# Side-chain replacements in a minibinder against UreE

The starting design is an 88-residue minibinder that lays two helices across strands and loops of the urease accessory protein UreE from Labrys. The target sequence may represent one domain of that protein.

Target sequence: MLHATSHCHHDSRLPVGTITLDHRGRHLRRKRLITDQGDIVMIDLPEAVLLADGDALVLKDGRTLTILAAPEELYAVRPGRQCPLAHLAWHLGNRHLAAEIGTEIILIERDPVIRTMLQGLGAEIQEVVSGFQPVHGAYHGHAHGHHHDHGHGHD

Starting design: QRRRLAFDRFLLRRAFRHFVRFAYHFLRYMTRLFRNYQRARHHHHHHHGGDGREAKRELERKMANYLRQFDKFKRVFLEALRLLKRQQ

Co-folded model of the target and the binder:
């Protein structure tokens, strides 16, 4: 059984295996997983992290596993003539939606209601299949208490 | 129209890079898998152990699992090819 205790970007070591996971599955701290090679690995990281495509898990014995982003069904969102990309990102963040925000496009999970809202703002939407690395809000690690906005603030 | 063509090429390059990273690891692991199988067969031959049939079953299982992973990433490429064909 493999035991992963840390992670790093851009490791040059040859990995002993890979783990292919969608974005939700790459949000890891403590979990038992099966590698793409069929080996059991215990993940035990100091803090929760959203691992990116190509990141390495470092095993207790010094070997590595490579994280691969599973392909996901997404919308690719481009700004329209009247709505800049930054405004689209704000609307998505206001709805607490996971989004990968680039300089030219935004990627989101497919949801027809959100597509209709974005198109109403003038965005161009295209269906794509791609790896997905969404961003988090700055306060995600702070919400350990009982106070939360998601249910009561509503809308 | 010209902007949509540039956008589709951007998505195609993204998909290609994603597939190539997977393919690199796939090829390296398959090579290692076959060498491990050969070692396990060599051990069985010399030690008269039961590992020969087990090693074959293990290789078959791992190959099948990797073929399923390959099919997932192939879908990325097929979607990109559909986008490219729509522009001709």
């Amino acid at each position: 059984m493999l035991h992963a205790t840390s992670h790093c970007h851009h490791d040059s070591r040859l990995p002993v295996g890979t783990i292919t996971l969608d974005h939700r599955g790459r949000h890891l701290r403590r979990k038992r997983l099966i590698t793409d090679q069929g080996d059991i690995v215990m993940i035990d990281l100091p803090e929760a992290v959203l691992l990116a495509d190509g990141d390495a898990l470092v095993l207790k014995d010094g070997r590595t596993l490579t994280i691969l982003a599973a392909p996901e069904e997404l919308y690719a969102v481009r700004p329209g003539r009247q709505c800049p990309l930054a405004h689209l990102a704000w609307h998505l963040g206001n709805r607490h939606l996971a989004a990968e925000i680039g300089t030219e496009i935004i990627l989101i999970e497919r949801d027809p209601v959100i597509r209709t809202m974005l198109q109403g703002l003038g965005a161009e939407i295209q269906e794509v299949v791609s790896g997905f690395q969404p961003v988090h809000g700055a306060y995600h690690g702070h919400a350990h208490g009982h106070h939360h906005d998601h249910g009561h603030g509503h809308d | 129209q010209r902007r949509r063509l540039a956008f589709d090429r951007f998505l195609l390059r993204r998909a290609f890079r994603h597939f190539v990273r997977f393919a690199y690891h796939f090829l390296r692991y398959m090579t290692r898998l076959f060498r491990n199988y050969q070692r396990a067969r060599h051990h069985h031959h010399h030690h008269h152990g039961g590992d020969g049939r087990e090693a074959k079953r293990e290789l078959e299982r791992k190959m099948a699992n990797y073929l399923r992973q390959f099919d997932k990433f192939k879908r990325v490429f097929l979607e990109a090819l559909r986008l490219l064909k729509r522009q001709q």

Helix 1 stretches from target I105 and Q126 to the loop around target P15, forming salt bridges from binder R14 to target E100 and from binder R21 to target D53. Helix 2 runs back from target D36 and Q37, past P71, to V129. The structures and binding outcomes described here are computed predictions, not measurements. Each trial is compared with the reference, the best design up to that point.

## Trial 1. R21Y and R28F

With R21Y and R28F, the design is less likely to bind, by the model, and the starting design remains the reference. In helix 1, R21 pairs with target D53 and rests on target G54 and L68, while R28 lies against target L14. The variant cannot be placed reliably, so its contacts are unknown. Losing the salt bridge is a plausible cause, but the two replacements are not separated.

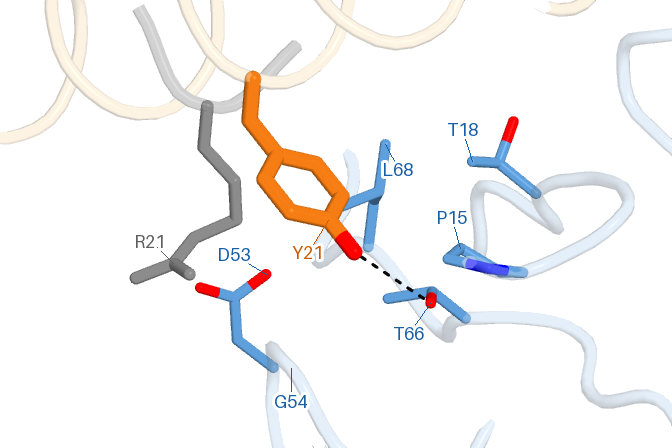
R21Y near target D53, G54 and L68, with the old side chain gray, the new one orange and target residues blue. Throughout, dashed lines are the polar contacts of just the one model drawn; the text goes by what most predictions agree on, which may be fewer bonds.

## Trial 2. A6E and F7T

The calculation favors A6E with F7T, and both are carried forward. Early in helix 1, F7 covers target A76, R78, I105 and Q126. The smaller T7 hydrogen-bonds to target R78 and sits against target E104 and I105. Salt bridges also appear from binder R4 to target E124 and from binder D8 to target R78. These polar pairings may outweigh the drawback of E6, which puts a negative charge near target E104 where alanine had no lasting contact.

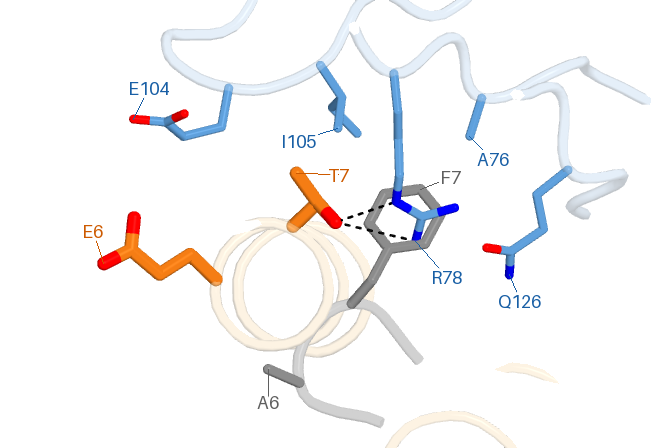
F7T and A6E beside target R78, E104 and I105.

## Trial 3. Y29L and Y66F

Y29L and Y66F together make binding more likely in the model, giving a new reference. In helix 1, position 29 leaves target Q37 for target V16 and G17, a nonpolar patch suited to leucine. In helix 2, position 66 loses its hydroxyl and shifts from target D36 to Q37. The pair may share this surface better than two tyrosines do. Farther away, binder E79 gains a hydrogen bond to the backbone of target V129.

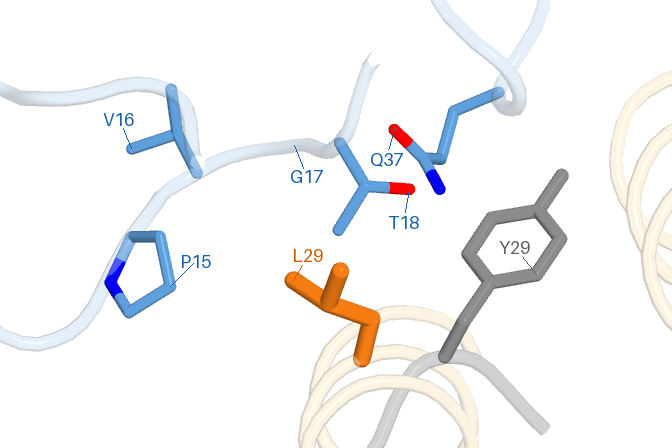
Y29L among target V16, G17 and Q37.

## Trial 4. H18A and E79R

H18A combined with E79R is strongly disfavored by the calculation and is dropped. Alanine gives up H18's hydrogen bond to the backbone of target A69 and its contact with target P71. In helix 2, R79 still touches target V129 but loses the backbone hydrogen bond and brings positive charge near target R110. Either change could explain the result.

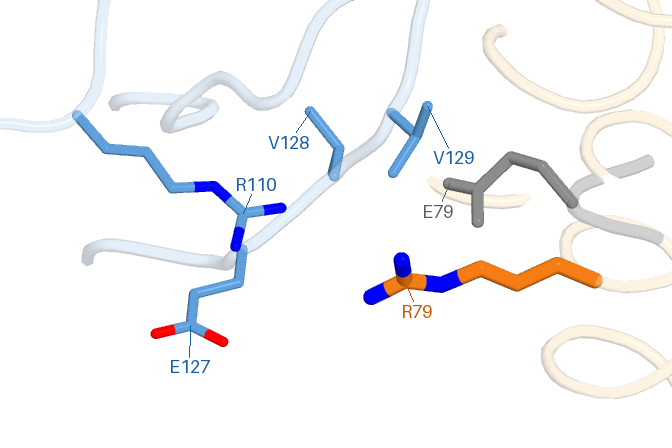
E79R with target R110, V128 and V129.

## Trial 5. R32I and L83Q

The design carrying R32I and L83Q is less likely to bind, by the model, so the reference stands. R32 in helix 1 hydrogen-bonds to the backbone of target P15 and leans on target V16, whereas the shorter, nonpolar isoleucine holds neither contact. L83 in helix 2 only grazes target Q126, and glutamine finds no steady partner. The share of each replacement is unresolved.

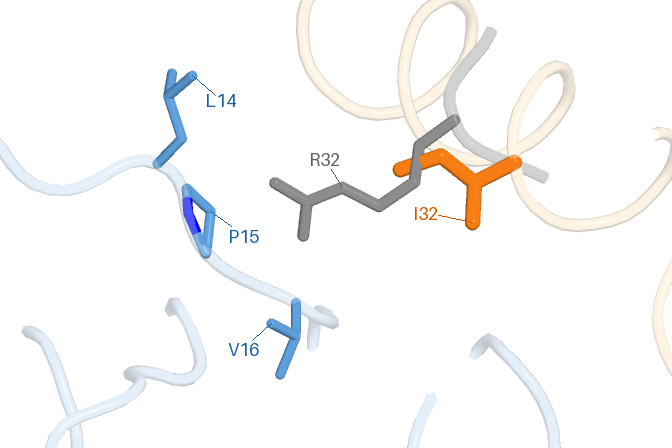
R32I next to target L14, P15 and V16.

## Trial 6. Q69G

Q69G is disfavored by the calculation and is not kept. The Q69 amide on helix 2 hydrogen-bonds to both target T18 and D36. Glycine removes this bridge and is also a poor helix former, and both effects probably count against it.

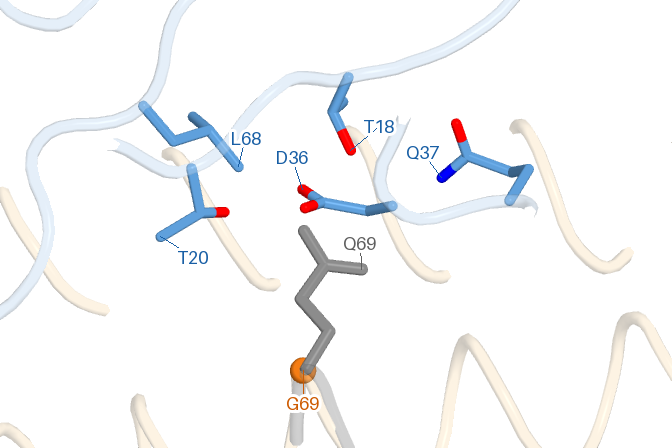
Q69G facing target T18, T20 and D36.

## Trial 7. D8S and N65L

Replacing D8 with serine and N65 with leucine makes the design much less likely to bind in the model, and neither is retained. S8 in helix 1 loses the salt bridge to target R78 and just brushes target Q126. L65 in helix 2 cannot reproduce asparagine's hydrogen bond to the backbone of target Q37 and only skims that loop. Two polar links thus disappear with little packing in return.

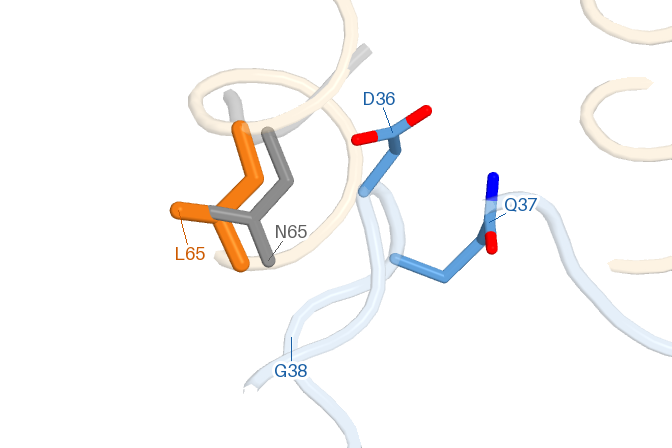
N65L at target D36, Q37 and G38.

## Trial 8. L83Q

On its own, L83Q is strongly disfavored by the calculation, leaving the reference unchanged. Losing a faint contact with target Q126 hardly explains so large an effect. The salt bridges from binder R4 and D8 also vanish, so leucine may help position the helices against each other, though this is an inference.

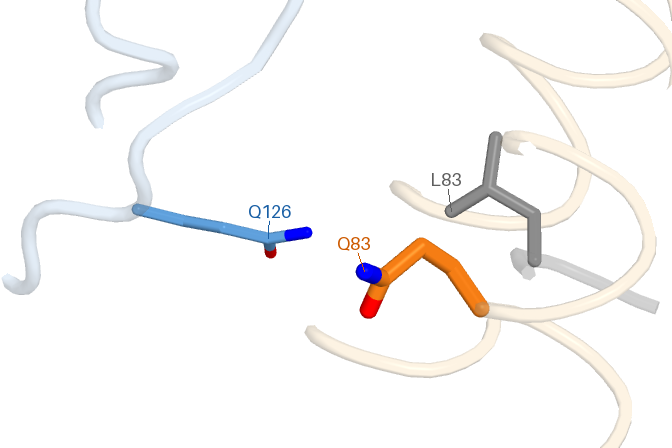
L83Q and target Q126.

## Trial 9. R28H

R28H is more likely to bind, by the model, and becomes the reference. Arginine simply lies against target L14 and P15. Histidine keeps the L14 contact and adds a hydrogen bond to the P15 backbone. Nearby, binder Y24 settles on target L14 and binder H25 hydrogen-bonds to target T66. The compact polar ring appears to seat helix 1 better, although binder R32 now approaches the similarly charged target R63.

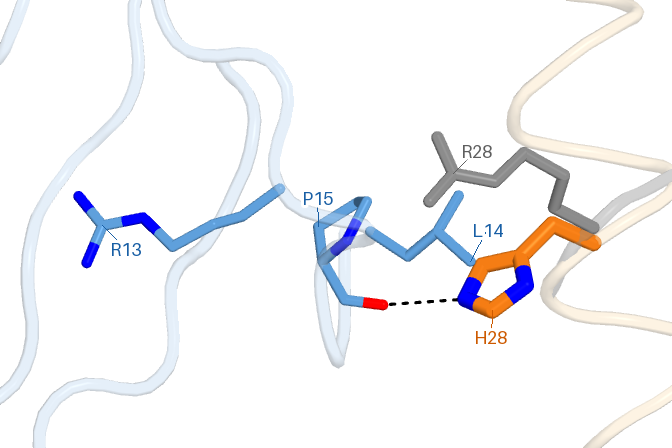
R28H alongside target R13, L14 and P15.

## Trial 10. K72L

K72L leaves predicted binding about the same and is not adopted. Lysine on helix 2 lightly touches target T20 and P71, while leucine rests against P71. This added nonpolar contact brings no evident benefit.

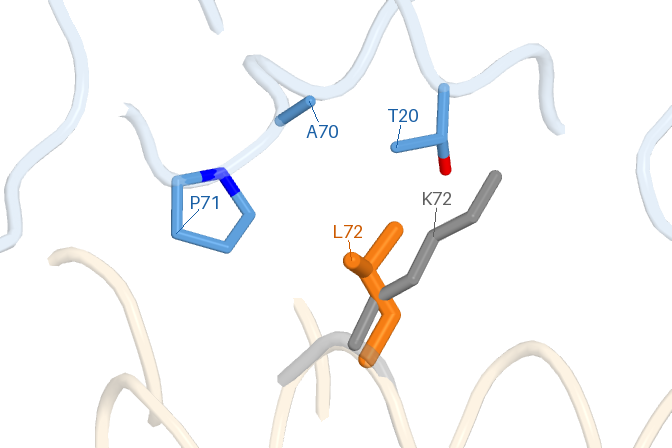
K72L near target T20, A70 and P71.

## Trial 11. E79I and R86W

The calculation strongly disfavors E79I with R86W, and the reference is kept. I79 still meets target V129 but loses the backbone hydrogen bond and the contact with target V128. Neighboring binder R82 also loses its hydrogen bond to the backbone of target E127. W86 removes a positive charge near target R78 yet makes no stable contact. As in trial 4, the lost bond at position 79 is a possible cause that is not isolated.

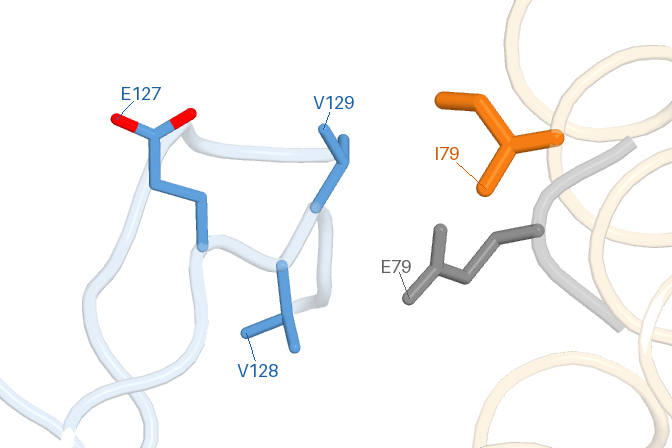
E79I against target E127, V128 and V129.

## Trial 12. L11I and L83Q

With L11I and L83Q, binding is far less likely in the model, and the pair is discarded. The β-branched I11 contacts target V128 instead of I105, and Q83 has no steady partner. Binder T7 and D8 lose their bonds to target R78, although binder E6 gains one. Because L83Q alone is strongly disfavored, the effect of L11I remains unclear.

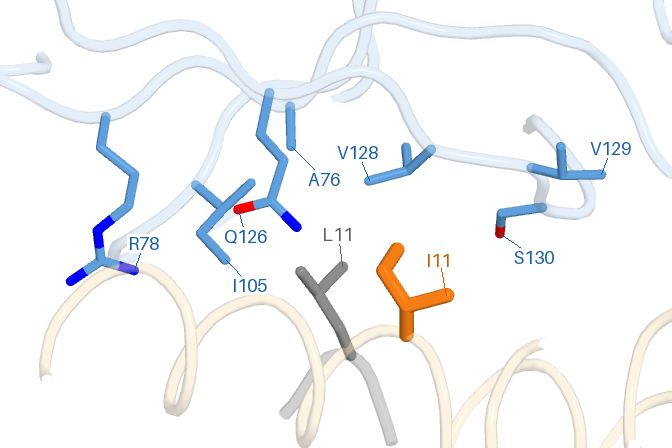
L11I amid target A76, I105 and V128.

## Trial 13. L33I and L83Q

L33I paired with L83Q is heavily disfavored by the calculation and is set aside. Position 33 in helix 1 goes from no lasting contact to a glancing one with target Q37, and Q83 grazes target Q126 as leucine does. These small differences do not explain the outcome, for which L83Q may again suffice.

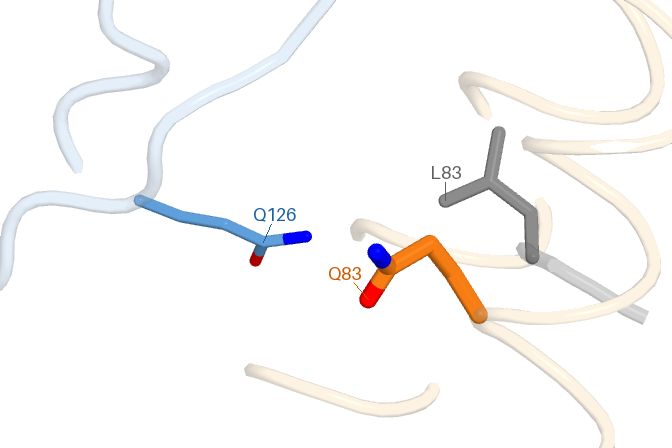
L83Q beside target Q126.

## Trial 14. F22M and K62R

F22M and K62R yield a design less likely to bind, by the model, so neither is carried forward. Both side chains at position 22 make only marginal contact with target L68. R62 preserves the salt bridge to target D39 and adds a hydrogen bond to the backbone of target Q37. The interface contacts therefore do not account for the decline.

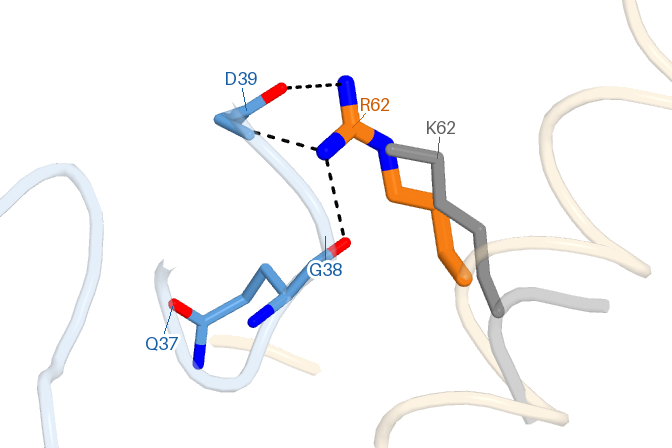
K62R with target Q37, G38 and D39.

## Trial 15. T7Y and Y24S

T7Y with Y24S is neither favored nor disfavored by the calculation, and the reference stays. Y7 contacts target R78, E104 and I105 but lacks threonine's hydrogen bond, and S24 no longer reaches target L14. Binder D8 exchanges its salt bridge to target R78 for a hydrogen bond to target Q126. These features seem replaceable, unless opposing effects cancel.

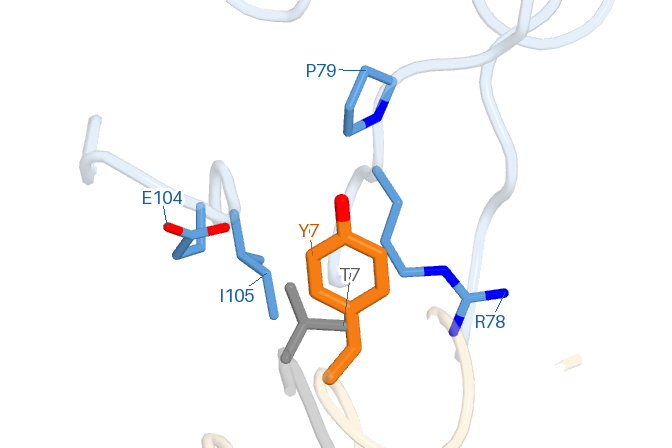
T7Y near target R78, E104 and I105.

## Trial 16. R14S and R32Y

The model finds the design with R14S and R32Y much less likely to bind, and it is not kept. R14 engages target E100, S130 and the G131 backbone, a network that serine is probably too short to span. R32 lies on target V16 and hydrogen-bonds to its backbone. No reliable placement emerges for the variant, and the loss cannot be assigned to one arginine.

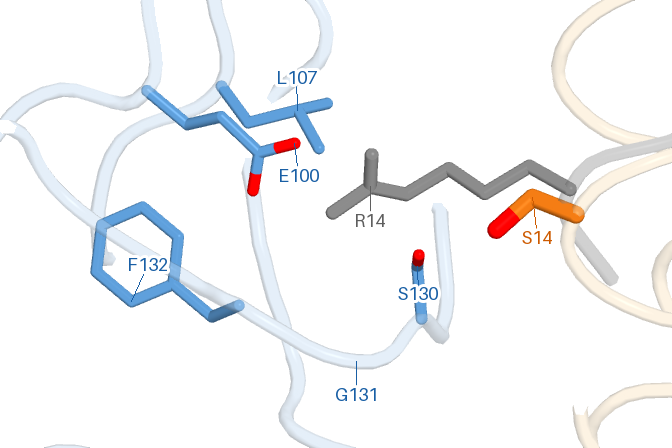
R14S with target E100, S130 and G131.

## The resulting design and what UreE favors

The best design is the reference from trial 9, carrying A6E, F7T, R28H, Y29L and Y66F. By the model, it is far more likely to bind than the starting design, and its interface is predicted with confidence.

Final design: QRRRLETDRFLLRRAFRHFVRFAYHFLHLMTRLFRNYQRARHHHHHHHGGDGREAKRELERKMANFLRQFDKFKRVFLEALRLLKRQQ

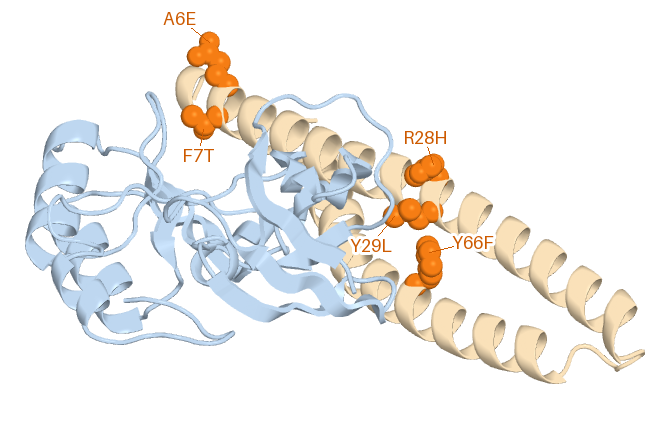
The final complex, with the target pale blue, the binder pale orange and side chains that differ from the start as orange spheres.

The predictions favor charge matched to the target's acidic residues, with binder R4, R14, R21, K62 and R75 facing target E124, E100, D53, D39 and E73, respectively. They also favor polar side chains that reach exposed target backbone, at binder H18, H28, R32, N65 and E79, and an amide at position 69 that bridges target T18 and D36. Only positions 28 and 69 among these are tested singly. Nonpolar contact comes from binder F10 and L11 on target I105, binder L29 on target V16 and G17, and binder F66, F73 and V76 along helix 2. Binder positions 7, 24 and 72 appear more tolerant.

The calculations argue against exchanging the backbone-binding polar residues for hydrophobic ones, and against placing positive charge at binder position 79, although this evidence comes from paired replacements. They also favor leucine over glutamine at binder position 83, even though it makes almost no contact with UreE.